# Mutating a minibinder against Docking protein 2-like

The target is Docking protein 2-like from Cynoglossus semilaevis: MEEDIRKQGILYLQQQQTFGKKWKRMWSVLFRENTCSISRLEFFECKDGGAMDKGPRKQQEHRKVIRLSNCIRVSEVDVNGCPKDTGSFLVETTEKMYVFAADRNQVGDWIHKLCEIAFPFLPPQKNLLQLTKCNNTR

The starting binder is: NSKMRILFLINKLIQYLDNEPEIKERLMEIYEKFMSGDSSASKELKKVLKYIKKNRKKFSKEMLKIMKFAMKVVKASQ

Computed backbone of the complex, before any changes:
């Protein structure tokens, strides 16, 4: 069965801590749906040295999945403490909200590709990016 | 911001409505009214959301969760 990968790369996932927030480096893969699998963003923690540091068993045990079928919002956001040279965006589902950071030059493409899959009726152009931009720091 | 959340939620609701073409078409019309700034869009959306709630047996649990989010956002925007 052929998987349809739309984008992959490093995302930093914001983690809630008792006394602050922390960013975890995640190898992330965005899949489009096919007849045997759902559309989803899969991601797992990776150390410096890239995604190839992990064996198949470790990837499976620590893999996290966001199903795009229940994704209800993707939006660029401004958050404090982002990794150097990154921009932030959120992915909200009916169950949880995730805050990611990506290289600043990749944020728009991540948002665009996520929205193409999760929200097929939204405009596919720069107008969509303008609609997803953060206007406030709320 | 609330308008943007409503647009995302309408988009998601439409994805669950292949078996309900009349509701699907109605939501597509409401979506365009939100895009154009038509003030009637919120009231029309509420009517559709109330119909879904009243007829919950026809709809999946996931769609009902999305409907609840949409109702909450629409009410907060008034």
């Amino acid at each position: 069965m052929e998987e349809d990968i739309r984008k992959q790369g490093i995302l930093y996932l914001q983690q809630q801590q008792t006394f602050g927030k922390k960013w975890k480096r995640m190898w992330s893969v965005l899949f489009r749906e096919n007849t045997c699998s759902i559309s989803r963003l899969e991601f797992f923690e990776c150390k410096d040295g890239g995604a190839m540091d992990k064996g198949p068993r470790k990837q499976q045990e620590h893999r996290k999945v966001i199903r795009l079928s229940n994704c209800i919002r993707v939006s660029e956001v401004d958050v404090n403490g982002c990794p150097k040279d990154t921009g932030s965006f959120l992915v909200e589902t009916t169950e949880k909200m995730y805050v990611f950071a990506a290289d600043r030059n990749q944020v728009g493409d991540w948002i665009h590709k996520l929205c193409e899959i999760a929200f097929p009726f939204l405009p596919p152009q720069k107008n969509l990016l303008q609609l997803t931009k953060c206007n406030n720091t709320r | 911001n609330s308008k943007m959340r409503i647009l995302f939620l309408i988009n998601k609701l439409i994805q669950y409505l292949d078996n309900e073409p009349e509701i699907k078409e109605r939501l597509m019309e409401i979506y365009e009214k939100f895009m154009s700034g038509d003030s009637s869009a919120s009231k029309e959306l509420k009517k559709v959301l109330k119909y879904i709630k009243k007829n919950r047996k026809k709809f999946s649990k996931e769609m009902l969760k999305i409907m609840k989010f949409a109702m909450k956002v629409v009410k907060a925007s008034q």

All structures and outcomes here are computed rather than measured, with each effect judged by comparing predicted interfaces.

Variant 1. In the binder's first helix, phenylalanine 8 changes to tyrosine and asparagine 11 to valine. Phe8 rests on the target's Arg73, Phe119 and Leu122, while Asn11 touches Phe119 and Phe121 and hydrogen-bonds to the Phe119 backbone. This variant is predicted to bind much more loosely than the starting design. No reliable binding mode emerges, possibly because valine's side chain cannot hydrogen-bond.

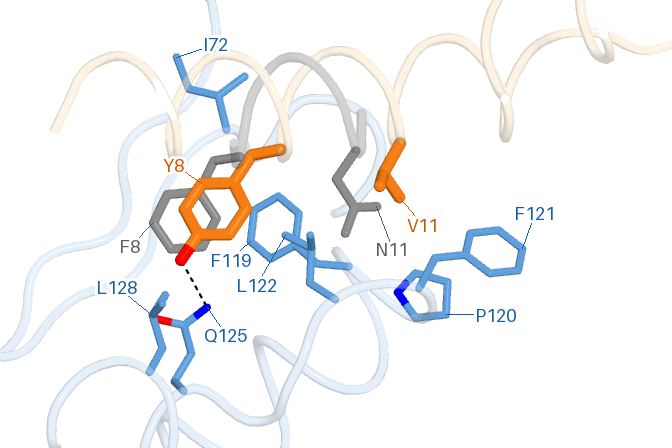
Phenylalanine 8 to tyrosine and asparagine 11 to valine near the target's Phe119, Phe121 and Leu122, with old side chains gray, new ones orange and target residues blue. In every panel, a dashed line is a polar contact in that particular model; some don't hold up in repeat predictions, and the text doesn't count them.

Variant 2. Phenylalanine 8 to tyrosine is now paired with asparagine 11 to isoleucine, at the same two sites against the target's Phe119. With these mutations, recognition of the target is expected to deteriorate sharply. The pose is again uncertain. A bigger hydrophobic residue at 11 offers no rescue, though the shared tyrosine could equally be responsible.

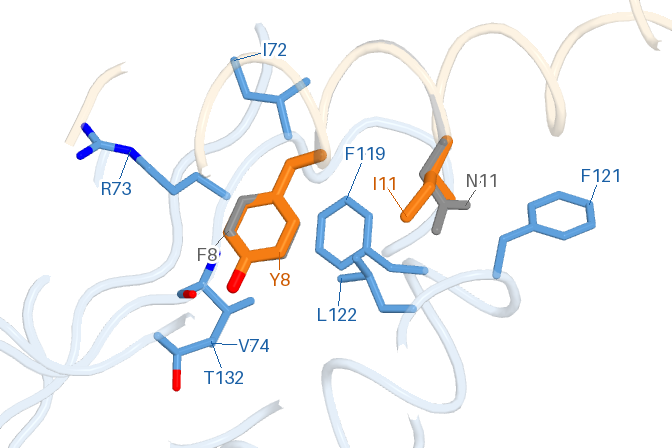
Phenylalanine 8 to tyrosine and asparagine 11 to isoleucine, with the target's Arg73, Phe119 and Phe121.

Variant 3. The mutations are phenylalanine 8 to tryptophan and lysine 12 to methionine. Lys12, one helical turn from Phe8, hydrogen-bonds to the backbone of the target's Leu68, Cys71 and Ala118. Predicted affinity goes down steeply, and the binder has no dependable placement. Methionine lacks the amino group that makes those bonds, and tryptophan may be too bulky.

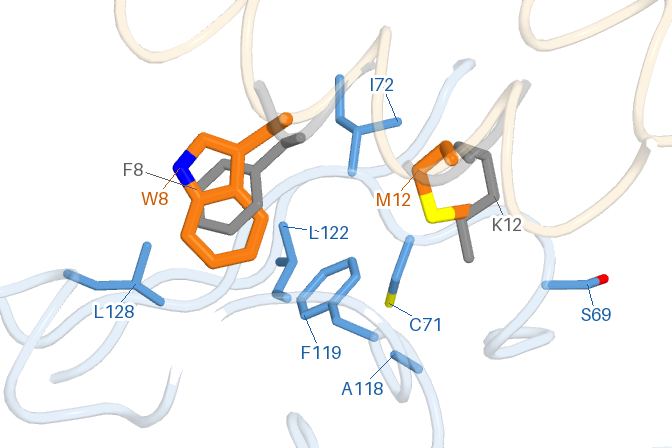
Phenylalanine 8 to tryptophan and lysine 12 to methionine, with the target's Cys71, Ala118 and Phe119.

Variant 4. Arginine 5 changes to tryptophan and, in the fourth helix, glutamate 62 to glutamine. Arg5 lies against the target's similarly charged Arg73, and Glu62 only grazes its Arg67. The prediction flags a large drop in affinity, with no trustworthy pose. Removing an apparent charge repulsion is not enough in this pairing.

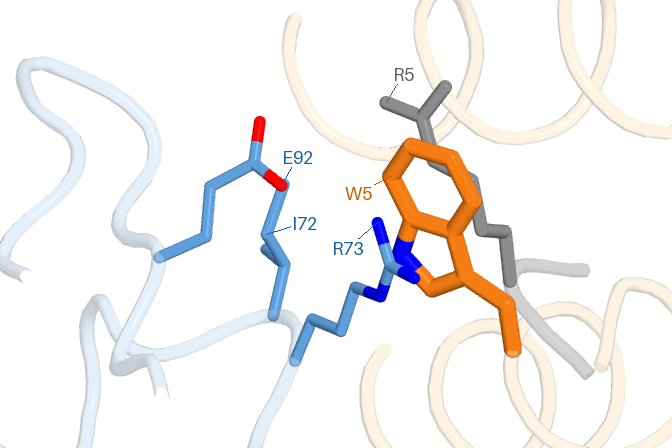
Arginine 5 to tryptophan, with the target's Ile72, Arg73 and Glu92.

Variant 5. Lysine 12 changes to leucine and, in the second helix, tyrosine 31 to tryptophan. Lys12 bonds to the target's backbone, and Tyr31 leans on its Leu122. Against the best design so far, still the starting one, this variant loses heavily on predicted affinity. Its position is unresolved. Losing the lysine's hydrogen bonds is a plausible cause, as in variant 3.

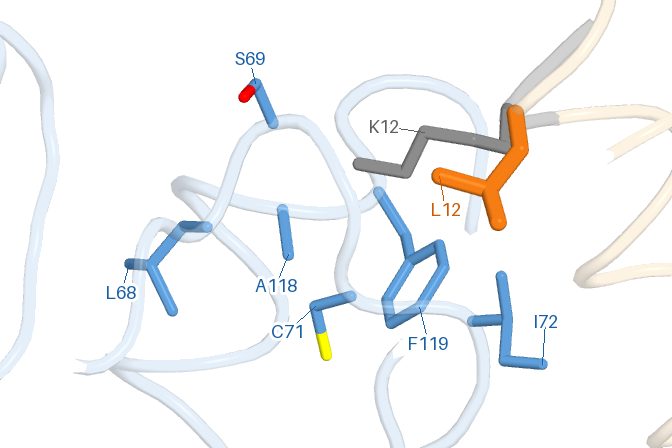
Lysine 12 to leucine, with the target's Leu68, Cys71 and Ala118.

Variant 6. Arginine 5 to tryptophan returns, with glutamate 62 to asparagine, altering the residues beside the target's Arg73 and Arg67. The computed consequence is greatly weakened binding, without a credible complex. Like variant 4, this one both adds a large ring and removes a negative charge, so the two effects cannot be separated.

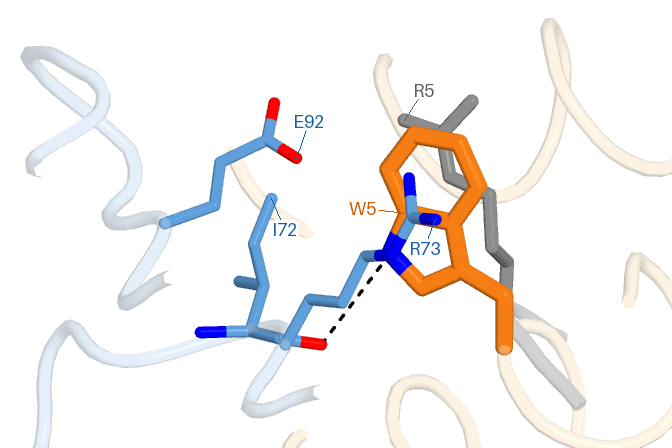
Arginine 5 to tryptophan beside the target's Arg73 and Glu92.

Variant 7. Arginine 5 changes to methionine and glutamate 62 to leucine, placing hydrophobic residues where charged ones met the target's Arg73 and Arg67. The variant is predicted to bind far more loosely, and it finds no settled pose. Methionine is slim and flexible, so tryptophan's bulk is unlikely to explain every loss involving these sites.

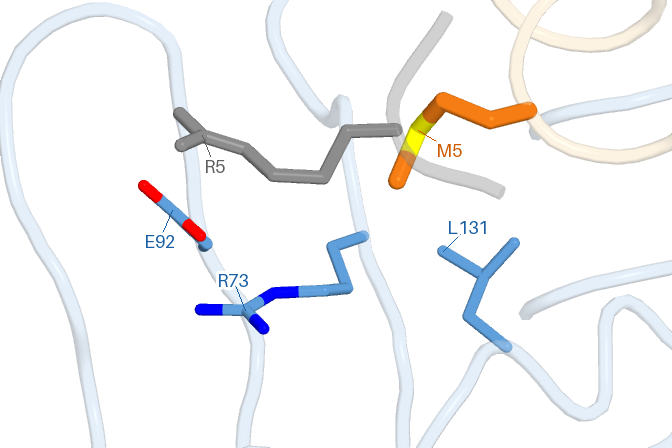
Arginine 5 to methionine, with the target's Arg73, Glu92 and Leu131.

Variant 8. Asparagine 1 changes to serine and glutamate 62 to glutamine. Asn1, at the binder's tip, has no lasting contact with the target, and Glu62 only brushes its Arg67. Recognition is expected to deteriorate severely, and the pose becomes doubtful. Such slight contacts do not explain the result, although it hints that Glu62 matters more than it appears to.

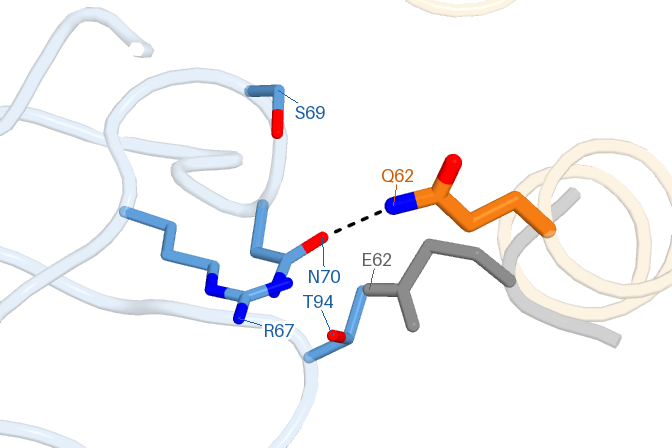
Glutamate 62 to glutamine, with the target's Arg67, Asn70 and Thr94.

Variant 9. In the fourth helix, lysine 65 changes to leucine and isoleucine 66 to serine. Lys65 rests on the target's Thr94, while Ile66 lightly touches Ile72 and Thr94. Modelled affinity goes down markedly, with no clear binding mode. The binder may miss a positive charge near the target's Glu95, or the hydrophobic support of isoleucine.

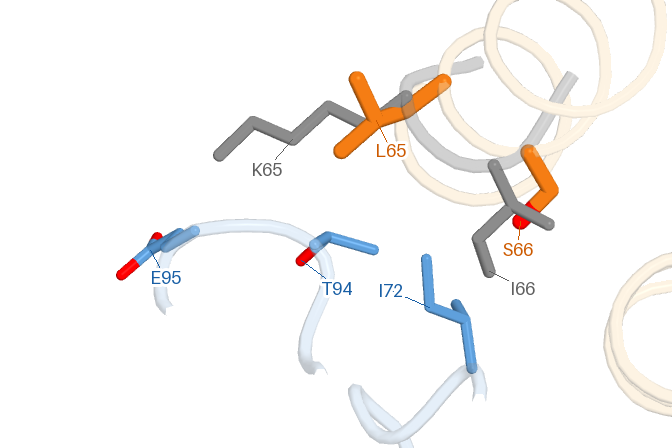
Lysine 65 to leucine and isoleucine 66 to serine, with the target's Ile72, Thr94 and Glu95.

Variant 10. Glutamine 15 changes to asparagine and phenylalanine 69 to methionine. Gln15 hydrogen-bonds to the target's Ala118 backbone and lies along Pro120 and Phe121, while Phe69 covers Ile72 and Thr94. The prediction flags much lower affinity and leaves the pose uncertain. The shorter amide may not reach Ala118, and methionine lacks the ring's broad face.

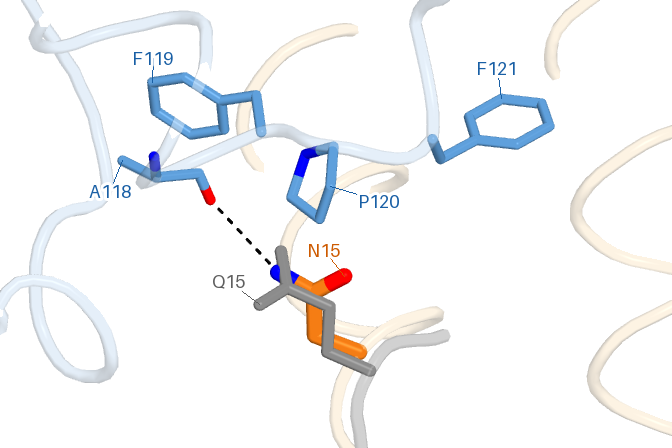
Glutamine 15 to asparagine, with the target's Ala118, Pro120 and Phe121.

Variant 11. Arginine 5 changes to alanine and phenylalanine 69 to tyrosine. The old residues contact the target's Arg73 and its Ile72 and Thr94, respectively. This variant loses to the best design so far by a wide margin in predicted affinity. It cannot be placed reliably. Alanine probably gives up packing, and the added hydroxyl may fit poorly.

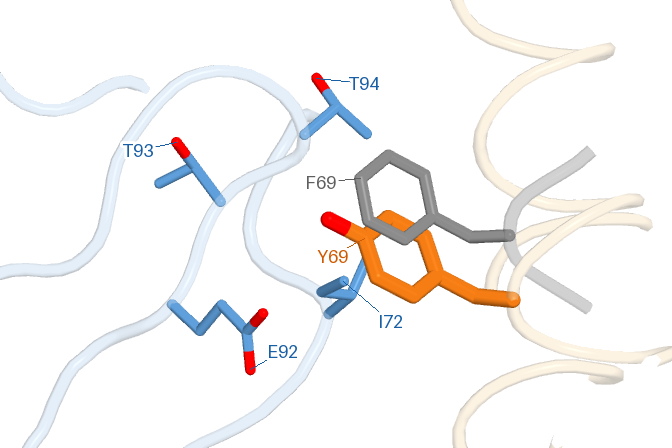
Phenylalanine 69 to tyrosine, with the target's Ile72, Thr93 and Thr94.

Variant 12. Phenylalanine 8 changes to glutamine and leucine 9 to histidine. Phe8 touches the target's Arg73, Phe119 and Leu122, and Leu9 touches Ile72. The computed consequence is greatly strengthened binding, making this the best design so far. Gln8 still meets Arg73 and Phe119 and hydrogen-bonds to the Val74 backbone, while His9 both touches Ile72 and bonds to its backbone. This target strand apparently offers free backbone groups that the hydrophobic pair could not satisfy. Both mutations carry forward, and neither can be credited alone.

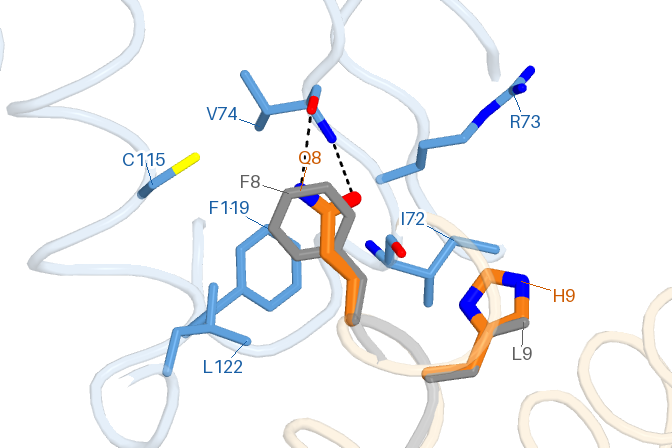
Phenylalanine 8 to glutamine and leucine 9 to histidine, with the target's Ile72, Arg73, Val74 and Phe119.

Variant 13. Arginine 5 changes to aspartate and glutamine 8 to lysine. Both old residues touch the target's Arg73, and Gln8 also bonds to the Val74 backbone. The variant is predicted to bind much more loosely than variant 12, with no convincing pose. Aspartate could in principle attract Arg73, but it is short, and lysine brings a new positive charge close by.

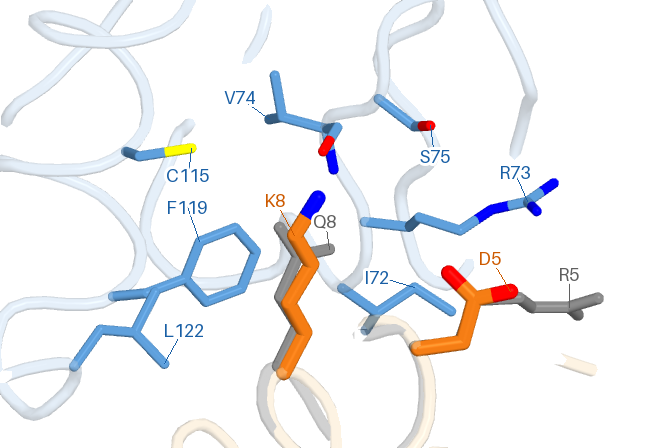
Arginine 5 to aspartate and glutamine 8 to lysine, with the target's Arg73, Val74 and Phe119.

Variant 14. Asparagine 11 changes to lysine and tyrosine 16 to histidine. Asn11 now hydrogen-bonds to the backbone of the target's Phe119 and Phe121, and Tyr16 to that of Ser69. Recognition is expected to deteriorate greatly, and no stable placement is found. Lysine may be too long for its site, and histidine too short to reach Ser69.

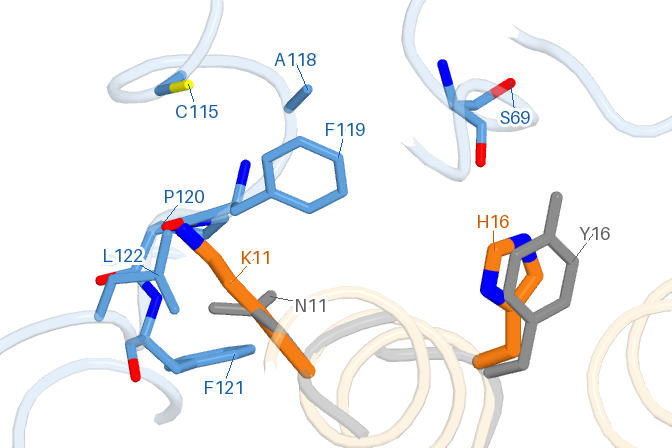
Asparagine 11 to lysine and tyrosine 16 to histidine, with the target's Ser69, Phe119 and Phe121.

Variant 15. Glutamine 8 and tyrosine 31 each change to methionine. Gln8 bonds to the target's Val74 backbone, and Tyr31 touches Leu122. Predicted affinity holds roughly steady, so variant 12 remains the best design so far. Met8 lies against Arg73, Val74 and Phe119 without the hydrogen bond, and Met31 meets Phe121. The binder's Met4, Met28 and Met35 also gain contacts, so extra packing may offset the lost bond.

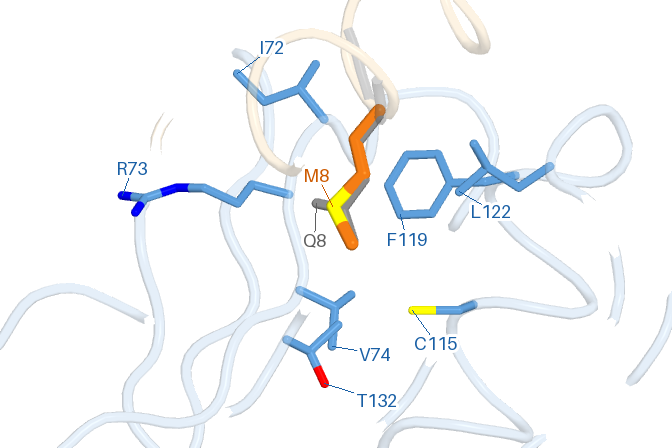
Glutamine 8 to methionine, with the target's Arg73, Val74 and Phe119.

Variant 16. Asparagine 11 changes to serine and tyrosine 31 to leucine. Asn11 bonds to the backbone of the target's Phe119 and Phe121, and Tyr31 rests on Leu122. The prediction flags higher affinity, and both mutations join the best design so far. Ser11 keeps the Phe121 bond and touches Phe119 and Leu122, while Leu31 spans Phe121 and Leu122. The binder's Lys3 also reaches the target's Thr132, and its Met4 reaches Leu128 and Leu129. Together, the smaller side chains may let the surfaces settle closer.

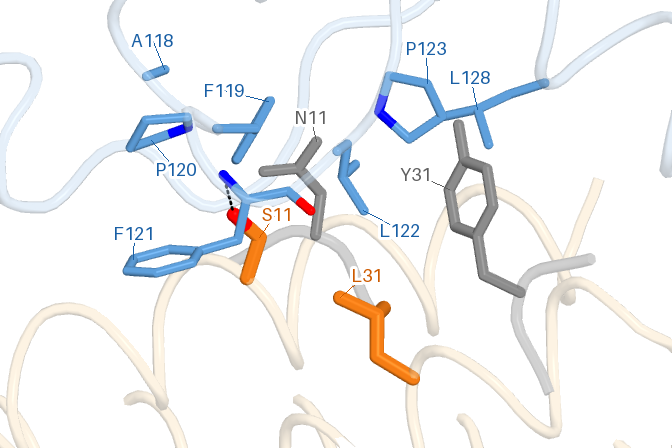
Asparagine 11 to serine and tyrosine 31 to leucine, with the target's Phe119, Phe121 and Leu122.

Variant 17. Serine 11 changes to threonine and lysine 24 to methionine. Ser11 bonds to the target's Phe121 backbone, while Lys24, in the second helix, only skims that residue. Against variant 16, this one loses heavily on predicted affinity. Thr11 touches Phe119 and Phe121 but loses the bond, and Met24 makes no lasting contact. The binder's Gln15 also loses its bond to the target's Ala118. Threonine's extra methyl group may crowd a tight site.

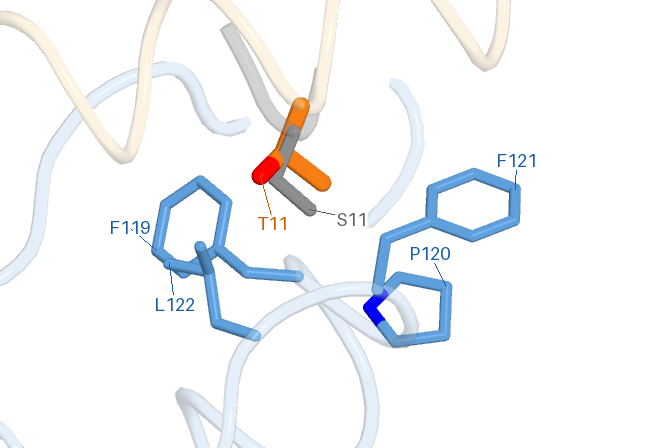
Serine 11 to threonine, with the target's Phe119, Phe121 and Leu122.

Variant 18. Serine 11 changes to glycine and phenylalanine 69 to leucine. Ser11 fits against the target's Phe119, Phe121 and Leu122, and Phe69 covers Ile72 and Thr94. The computed consequence is greatly weakened binding. Gly11 only grazes Phe121 and Leu122, and Leu69 hardly reaches Ile72. New backbone bonds from the binder's Lys12 and Lys65 do not compensate. Both sites seem underfilled, and glycine may also destabilize the helix.

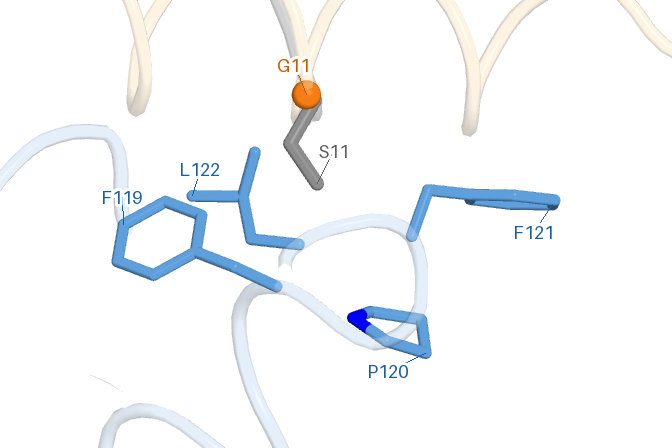
Serine 11 to glycine, with the target's Phe119, Phe121 and Leu122.

Variant 19. Glutamine 8 changes to asparagine and leucine 31 to isoleucine. Gln8 bonds to the target's Val74 backbone, and Leu31 spans Phe121 and Leu122. The variant is predicted to bind far more loosely. Asn8 keeps only its Phe119 contact, Ile31 loses Phe121, and the binder's His9 loses its bond to the target's Ile72. Asparagine is probably too short, and isoleucine's branching may limit its reach.

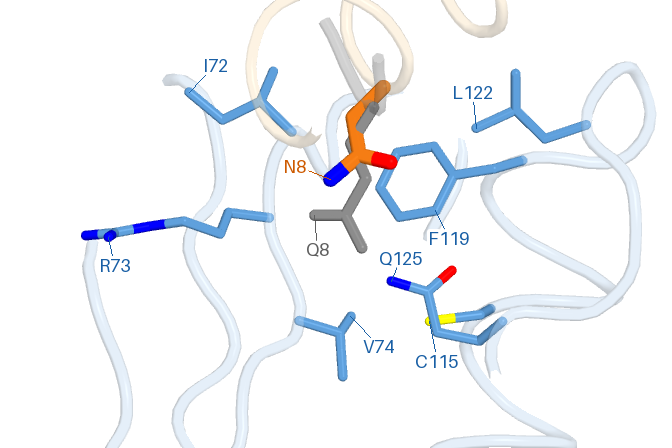
Glutamine 8 to asparagine, with the target's Ile72, Val74 and Phe119.

The best design overall is variant 16, which carries Gln8, His9, Ser11 and Leu31. It has a confidently modelled interface and is predicted to bind far better than the starting design.

Its sequence is: NSKMRILQHISKLIQYLDNEPEIKERLMEILEKFMSGDSSASKELKKVLKYIKKNRKKFSKEMLKIMKFAMKVVKASQ

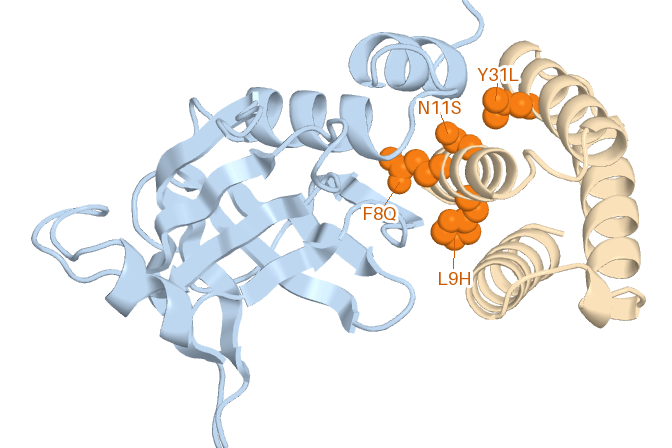
The whole final complex, with the target pale blue, the binder pale orange and the side chains that differ from the start as orange spheres.

The predictions favor a first helix that hydrogen-bonds to the target's backbone. Binder position 8 suits a fairly long, uncharged, unbranched side chain: glutamine bonds to Val74, and methionine is tolerated alongside Met31. Histidine at 9 bonds to Ile72, and a small polar serine at 11 to Phe121. The favored design also keeps Lys12 for Leu68, Cys71 and Ala118, Gln15 for Ala118, and Tyr16 for Ser69.

Hydrophobic packing surrounds these bonds. Leucine at binder position 31 covers the target's Phe121 and Leu122, Met4 meets Leu128 and Leu129, and Phe69 covers Ile72 and Thr94. Nearby in the final model, the binder's Glu62 hydrogen-bonds to the target's Asn70 and Thr94, and its Lys65 forms a salt bridge with Glu95.

The predictions disfavor larger rings, lysine or asparagine at binder position 8, branched residues, lysine or glycine at 11, and hydrophobic replacements for Lys12. Every variant that replaces Arg5, Glu62 or Phe69 also fares much worse, even though Arg5 sits beside a like charge. Because all mutations come in pairs, these preferences are inferences from combinations.